Designing a minibinder against bacterial ribosomal protein uL18

How can a small helical protein grip a surface that combines a helix rich in lysine and arginine with strands bearing polar and hydrophobic side chains? That is the problem this site on uL18 poses for a 71-residue minibinder. Nothing here has been measured: all structures and effects on binding are computed predictions.

Target sequence: MRSVKLKKEQYLRRRKRSKKPFPVSGEYRLCVYKSAKHIEAQIIDDFNQTTLVAASSKEKAFSKEKINKSELASLVGKSLSERAKAKKVKKVYFDRNGFRYHGRIKSFAEASRKGGLEF

Starting binder, the first lead: GEGEEDYLSDEQTVDLIARILLEGEVDGLFEAHREFNRRMVDEGMASDREFDRLFERAVAMALAAEAAAAQ

Predicted structure:
């Protein structure tokens, strides 16, 4: 039997392990999310609780592309890094949000690094 | 289904989390969090704090339902 309280505590404990314990001004988190069809990412300032940069495969610029999902992930990574450069954001820490570093996540991450993001 | 505008509202997010807390598994809570964050990326907004507000509402609802079921 798992009570509501136990599920809450387990979720919070696991979530806390995936984050830095103390947000610091000027340190930014590159967070990535994926679904069956899409990949989306944000660069988040956890200290100020704001998004500095975002990119998503749902944007109209990508809706007419005839490319596979890994290529789409690479394009999203490139777009994110270009937007990050415009905001003078270079160094981030990568939060995979529990996703493994392979496939579309890897394609996204490598394109983002090639575009100038450091993580 | 409607793919491009299929985000859950705040109330629907609260209801989903509460149902997972009552009947689901912890991994479902991570899936709900990721689904909420999809909305925030598209709107250019981010904050785990916003998700946490909805999560606490859902916990309160789930605890109340759990207590009622025990009677």
């Amino acid at each position: 039997m798992r009570s509501v309280k136990l599920k809450k505590e387990q979720y919070l404990r696991r979530r806390k392990r995936s984050k830095k314990p103390f947000p610091v001004s000027g340190e930014y988190r590159l967070c990535v999310y994926k679904s069956a069809k899409h990949i989306e990412a944000q660069i988040i300032d956890d200290f100020n609780q704001t998004t500095l940069v975002a990119a998503s495969s749902k944007e109209k610029a990508f809706s007419k592309e005839k490319i596979n999902k890994s290529e789409l992930a690479s394009l999203v990574g490139k777009s994110l890094s270009e937007r990050a450069k415009a905001k003078k954001v270079k160094k981030v820490y990568f939060d995979r949000n529990g996703f493994r570093y392979h496939g579309r996540i890897k394609s996204f991450a490598e394109a983002s690094r090639k575009g100038g993001l450091e993580f | 289904g409607e793919g491009e505008e299929d985000y859950l509202s705040d109330e629907q997010t609260v209801d989903l989390i509460a149902r997972i807390l009552l009947e689901g598994e912890v991994d479902g809570l991570f899936e709900a969090h990721r689904e909420f964050n999809r909305r925030m990326v598209d709107e250019g907004m981010a904050s785990d704090r916003e998700f946490d507000r909805l999560f606490e509402r859902a916990v309160a609802m789930a605890l109340a339902a759990e207590a009622a079921a025990a009677q």

Trial 1. Binder Ile20 and Gly44 graze target Lys7 and Thr51 respectively, while binder Phe30 rests against target Tyr11, Arg14 and Arg15. Do Ile20→Val, Phe30→Val and Gly44→Leu weaken or strengthen the predicted association? Result: They weaken it. No reliable pose emerges. Losing the broad aromatic ring may matter, but it is not tested alone.

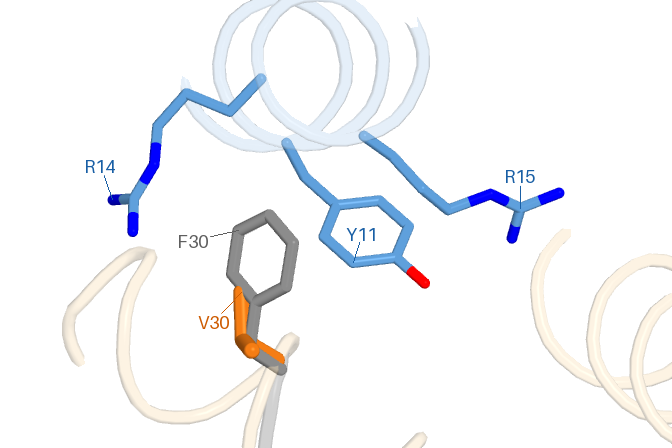
Phe30→Val overlaid on the earlier pose, with the old side chain gray, the new one orange, and target Tyr11, Arg14 and Arg15 blue. Throughout, dashed lines are the polar contacts of just the one model drawn; a bond that most other predictions lack is treated as absent in the text.

Trial 2. Binder Tyr7 brushes target Lys58, and binder Asp48 forms a salt bridge with target Lys19. Do Tyr7→Phe and Asp48→Val damage the modelled interface? Result: No, binding likely holds, and the lead stays. The pose shifts, Phe7 makes no lasting contact, and Val48 skims target Arg15, Thr50 and Thr51. The bridge appears dispensable.

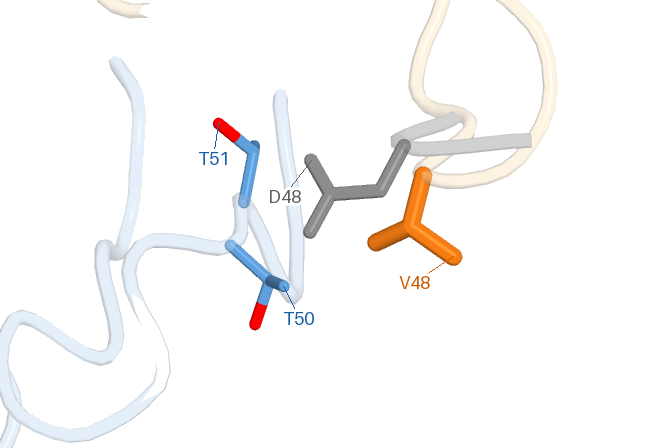
Asp48→Val near target Thr50 and Thr51, with the old binder overlaid on the new pose.

Trial 3. Binder Arg38 lies against target Glu40, close to the like-charged Lys58; binder Arg49 hydrogen-bonds to target Gln49; binder Ala62 touches target Val4. Is the Arg38→Trp, Arg49→Ser, Ala62→Met variant predicted to be better, worse or tied? Result: Worse. Its placement is uncertain, so added bulk and lost polar contacts are only possible causes.

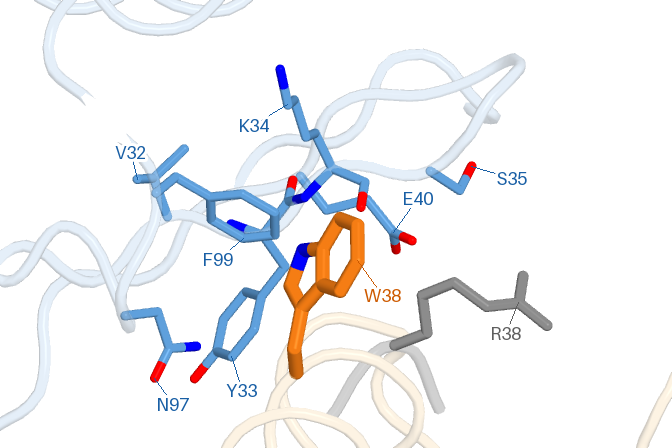
Arg38→Trp overlaid on the earlier pose, near target Tyr33, Glu40 and Phe99.

Trial 4. Binder Arg34 leans on target Tyr33 and Phe99, and binder Glu56 pairs with target Lys8. Do Arg34→His and Glu56→Thr improve predicted binding? Result: No, they make it worse, leaving no dependable pose. Both side chains shorten and may no longer reach their partners.

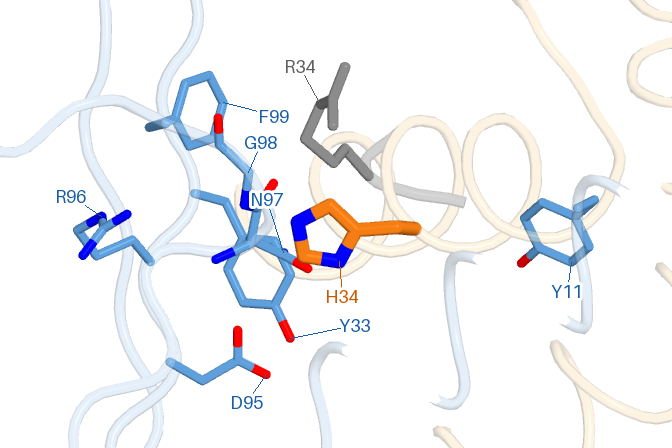
Arg34→His overlaid on the earlier pose, near target Tyr33 and Phe99.

Trial 5. Binder Leu22 grazes target Val4 and Lys7, while binder Glu66 sits against Val4 and hydrogen-bonds to its backbone. Would the Leu22→Ala, Glu66→Tyr variant be expected to outcompete the current lead? Result: No, plausibly it would lose. The pose is unresolved. A carboxylate suits exposed backbone NH groups near a helix's start, and tyrosine may substitute poorly.

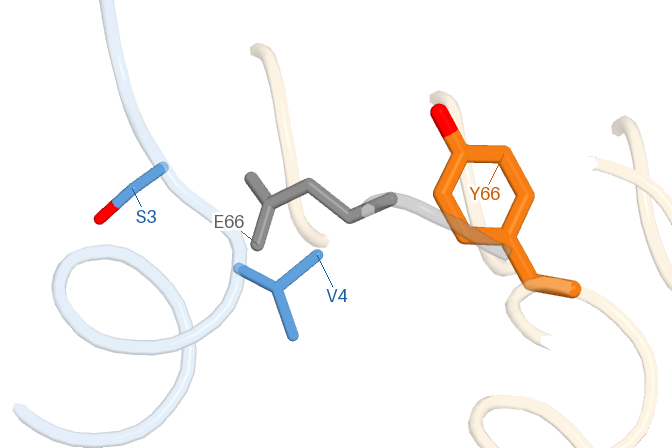
Glu66→Tyr overlaid on the earlier pose, beside target Ser3 and Val4.

Trial 6. Binder Asp6 has no regular partner, and binder Val41 nestles against target Glu40 and Gln42. For predicted binding, are Asp6→Gln and Val41→Ser an upgrade or a downgrade? Result: A downgrade, with no trustworthy pose. Small, polar serine may give up useful packing against the target's strand.

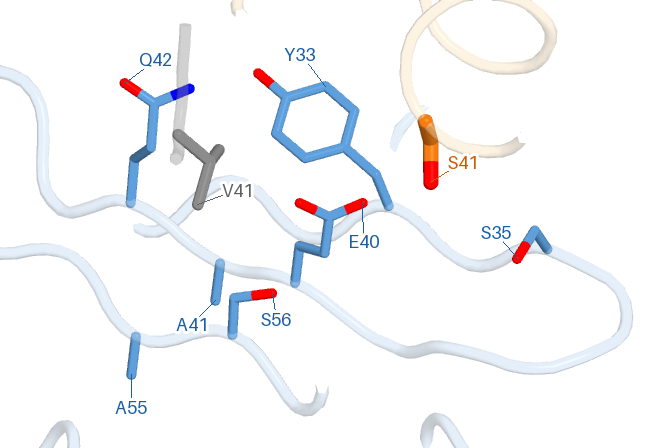
Val41→Ser overlaid on the earlier pose, near target Glu40 and Gln42.

Trial 7. Binder Arg34 contacts target Tyr33 and Phe99, whereas binder Glu43 has no consistent contact. Do Arg34→Met and Glu43→Gln weaken or strengthen the modelled association? Result: They strengthen it, and this becomes the current lead. In a shifted pose, Met34 lies along target Tyr33, Glu40, Ala41 and Gln42, with a backbone hydrogen bond to Gln42. Binder Glu31 gains a salt bridge to target Lys58, while binder Asp48 loses its own. Gln43 stays unengaged, but either mutation could drive the repositioning.

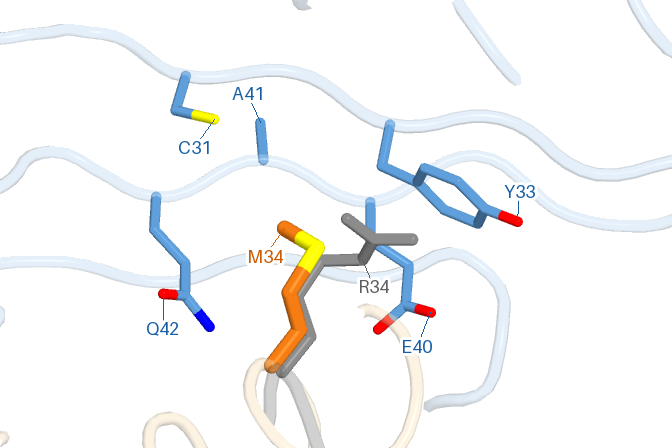
Arg34→Met near target Tyr33, Glu40 and Gln42, with the old binder overlaid on the new pose.

Trial 8. Binder Ala46 lightly touches target Thr50 and Thr51, and binder Glu66 bonds to the backbone of target Val4. Do Ala46→Gln and Glu66→Val damage the interface? Result: Yes, predicted binding suffers badly, and no convincing pose forms. Valine cannot accept that hydrogen bond, and glutamine may crowd the loop.

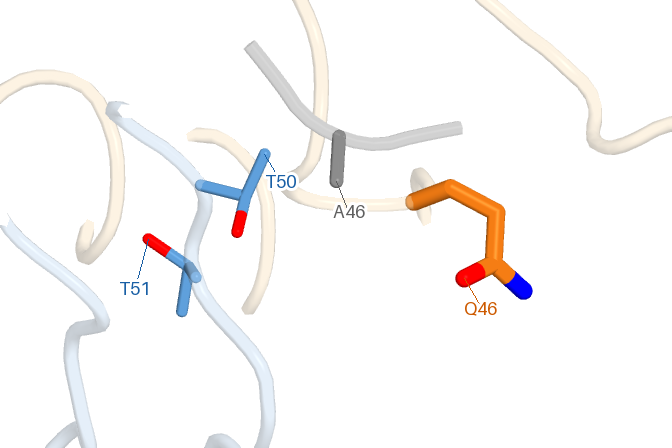
Ala46→Gln overlaid on the earlier pose, beside target Thr50 and Thr51.

Trial 9. Binder Gly28 has no stable contact, and binder Asp48 shares a backbone hydrogen bond with target Gln49. Is the Gly28→Glu, Asp48→Glu variant predicted to be better, worse or tied? Result: Better, so it takes the lead. Glu48 keeps that bond, forms a salt bridge with target Arg15 and hydrogen-bonds to target Thr51. Longer reach may help here, though Glu28, still without a partner, could instead act by steadying its helix.

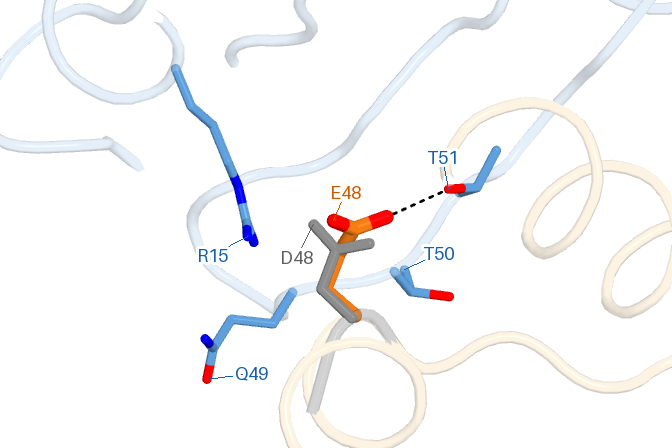
Asp48→Glu with target Arg15, Gln49 and Thr51.

Trial 10. Binder Glu23 brushes target Lys7, and binder Leu29 packs against target Tyr11. Do Glu23→Lys and Leu29→Arg improve computed binding? Result: No, they make it far worse. The binder adopts a different pose, with Lys23 still grazing target Lys7 but Arg29 at target Asn97 and Gly98. Added positive charge probably suits the basic helix poorly.

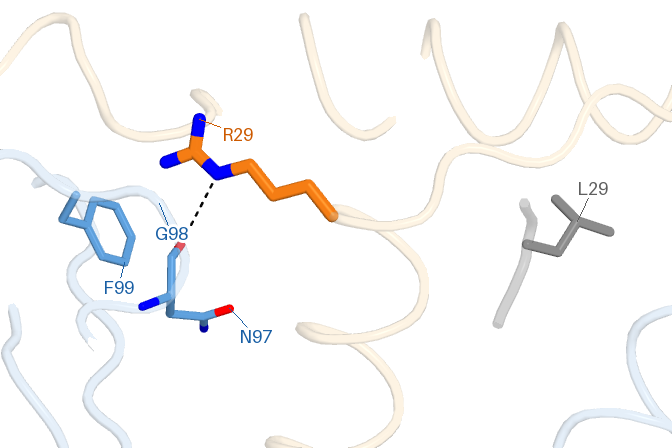
Leu29→Arg near target Asn97 and Gly98, with the old binder overlaid on the new pose.

Trial 11. Binder His33 hydrogen-bonds to target Tyr11 and touches Arg15, while binder Glu66 bonds to target Val4's backbone. Would the His33→Ile, Glu66→Met variant be expected to outcompete the current lead? Result: No, plausibly it would lose. The pose shifts, Ile33 meets target Arg15 and Tyr33, and Met66 meets target Met1 and Val4. Nonpolar packing apparently fails to repay the lost hydrogen bonds.

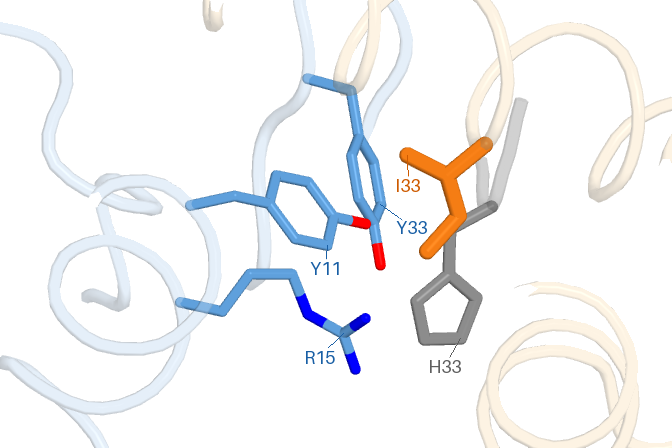
His33→Ile with target Tyr11, Arg15 and Tyr33.

Trial 12. Binder Ala62 and Leu63 both touch target Val4. For modelled binding, are Ala62→Met and Leu63→Trp an upgrade or a downgrade? Result: A downgrade. Met62 stays on Val4, but Trp63 turns to target Met1, and binder Leu22 loses Val4. The added bulk may disturb a snug hydrophobic cluster.

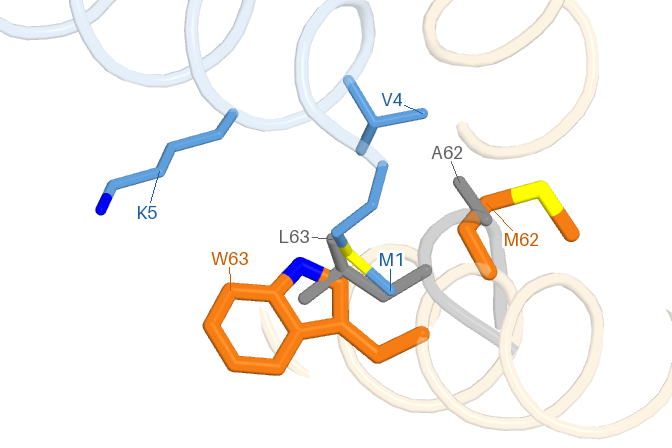
Ala62→Met and Leu63→Trp with target Met1 and Val4.

Trial 13. Binder Glu35 has no persistent contact, and binder Val59 rests on target Lys8. Do Glu35→Val and Val59→Ile weaken or strengthen the predicted association? Result: They strengthen it, and both carry forward. Val35 skims target Glu40 and Lys58, while Ile59 remains on Lys8. Isoleucine may cover lysine's hydrocarbon stem more fully, though the contacts change little.

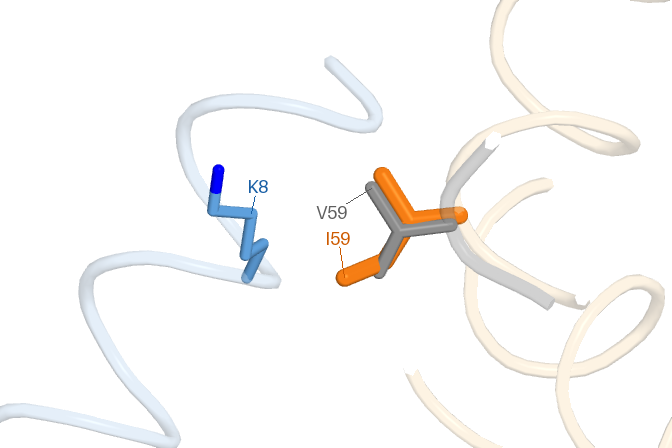
Val59→Ile against target Lys8.

Trial 14. Binder Met34 spans target residues 31–33 and 40–42, binder Glu48 bonds to target Gln49 and Thr51, and binder Ile59 touches target Lys8. Do Met34→Arg, Glu48→Asp and Ile59→Val damage the modelled interface? Result: Yes, binding likely suffers greatly. Arg34 pairs with target Glu40 but nears Lys58 and loses the Gln42 bond. Asp48 moves to target Arg29, near the like-charged Asp46, and Val59 stays on Lys8. Disturbed strand contacts may be responsible, but no single mutation can be blamed.

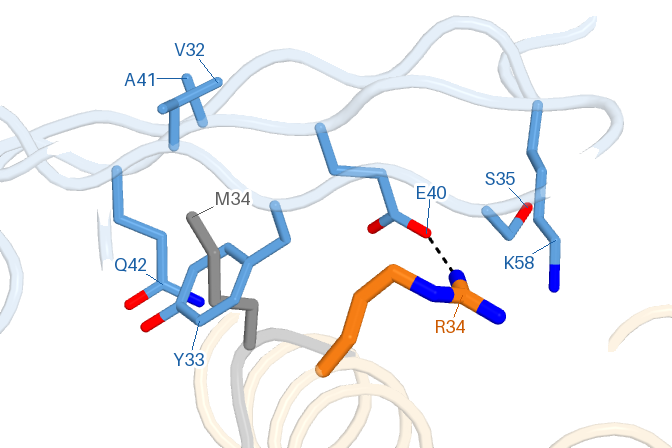
Met34→Arg with target Tyr33, Glu40, Gln42 and Lys58.

Trial 15. Binder Glu25 grazes target Arg2, binder Glu31 touches target Tyr33 and pairs with Lys58, and binder Glu66 bonds to target Val4's backbone. Is the Glu25→Ile, Glu31→Ala, Glu66→Arg variant predicted to be better, worse or tied? Result: Far worse, with no credible pose. Stripping acidic groups probably reduces attraction to this basic target.

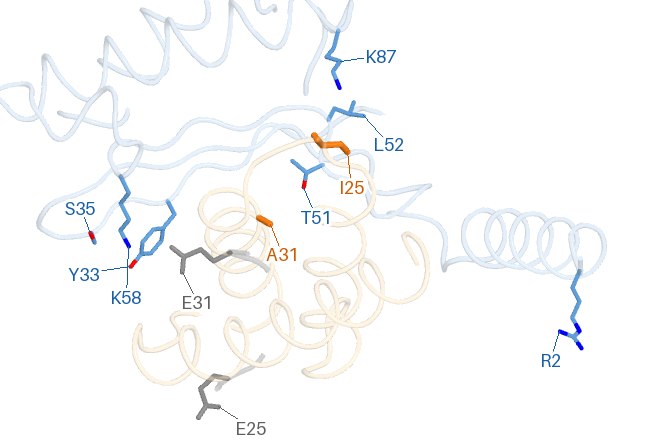
Glu25→Ile and Glu31→Ala overlaid on the earlier pose, with target Arg2, Tyr33 and Lys58.

Trial 16. Binder Met34 lies across the strands at target Tyr33 and Gln42, binder Val35 skims target Glu40 and Lys58, and binder Glu48 bonds to target Gln49 and Thr51. Do Met34→Arg, Val35→Glu and Glu48→Asp improve predicted binding? Result: Yes, and this becomes the current lead. Arg34 retains Tyr33 and the Gln42 backbone bond, and Asp48 regains target Lys19, although Glu35 sits near the like-charged target Glu40. Trial 14 also has Arg34 and Asp48, so the difference lies with Glu35, Ile59 or both. The contacts do not settle which.

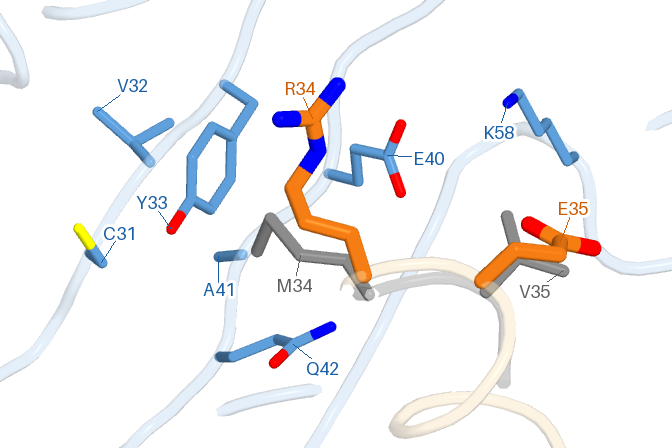
Met34→Arg and Val35→Glu with target Tyr33, Glu40 and Gln42.

The best design overall comes from trial 16: GEGEEDYLSDEQTVDLIARILLEGEVDELFEAHREFNRRMVDQGMASDREFDRLFERAIAMALAAEAAAAQ

Its interface is confidently modelled, and its predicted binding is far better than the starting design's. Only Gly28→Glu, Glu43→Gln and Val59→Ile remain, none tested alone.

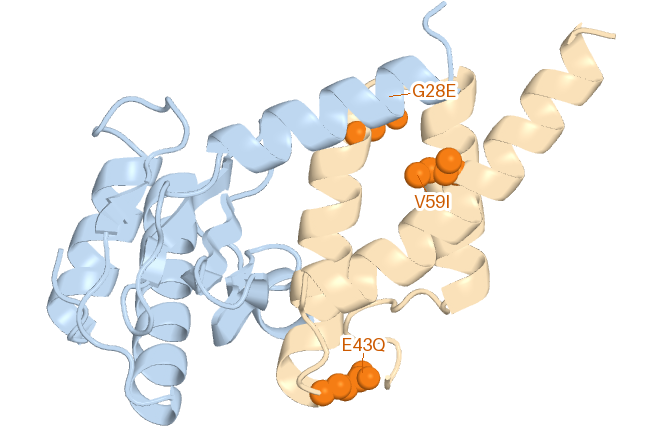
The final complex, with the target pale blue, the binder pale orange and side chains that differ from the start as orange spheres.

What does this target want? Along its basic helix, the predictions favor hydrophobic cover: binder Val26, Leu29, Phe30, Phe51 and Phe55 around target Tyr11, binder Ile59 on target Lys8, and modestly sized binder Ala62 and Leu63 at target Val4. Polar partners complete that face, with binder Asp27 and Asp52 pairing with target Arg14 and Arg15, binder His33 bonding to target Tyr11, and binder Glu66 to target Val4's backbone. At the strands, they favor nonpolar binder Val41 and backbone bonds from binder positions 34, 46 and 48. Arginine or methionine can serve at 34, and either acid at 48, depending on the other residues. Judging from combined mutations, the predictions disfavor added positive charge near the basic helix, extra bulk around target Val4, and replacing binder Glu66.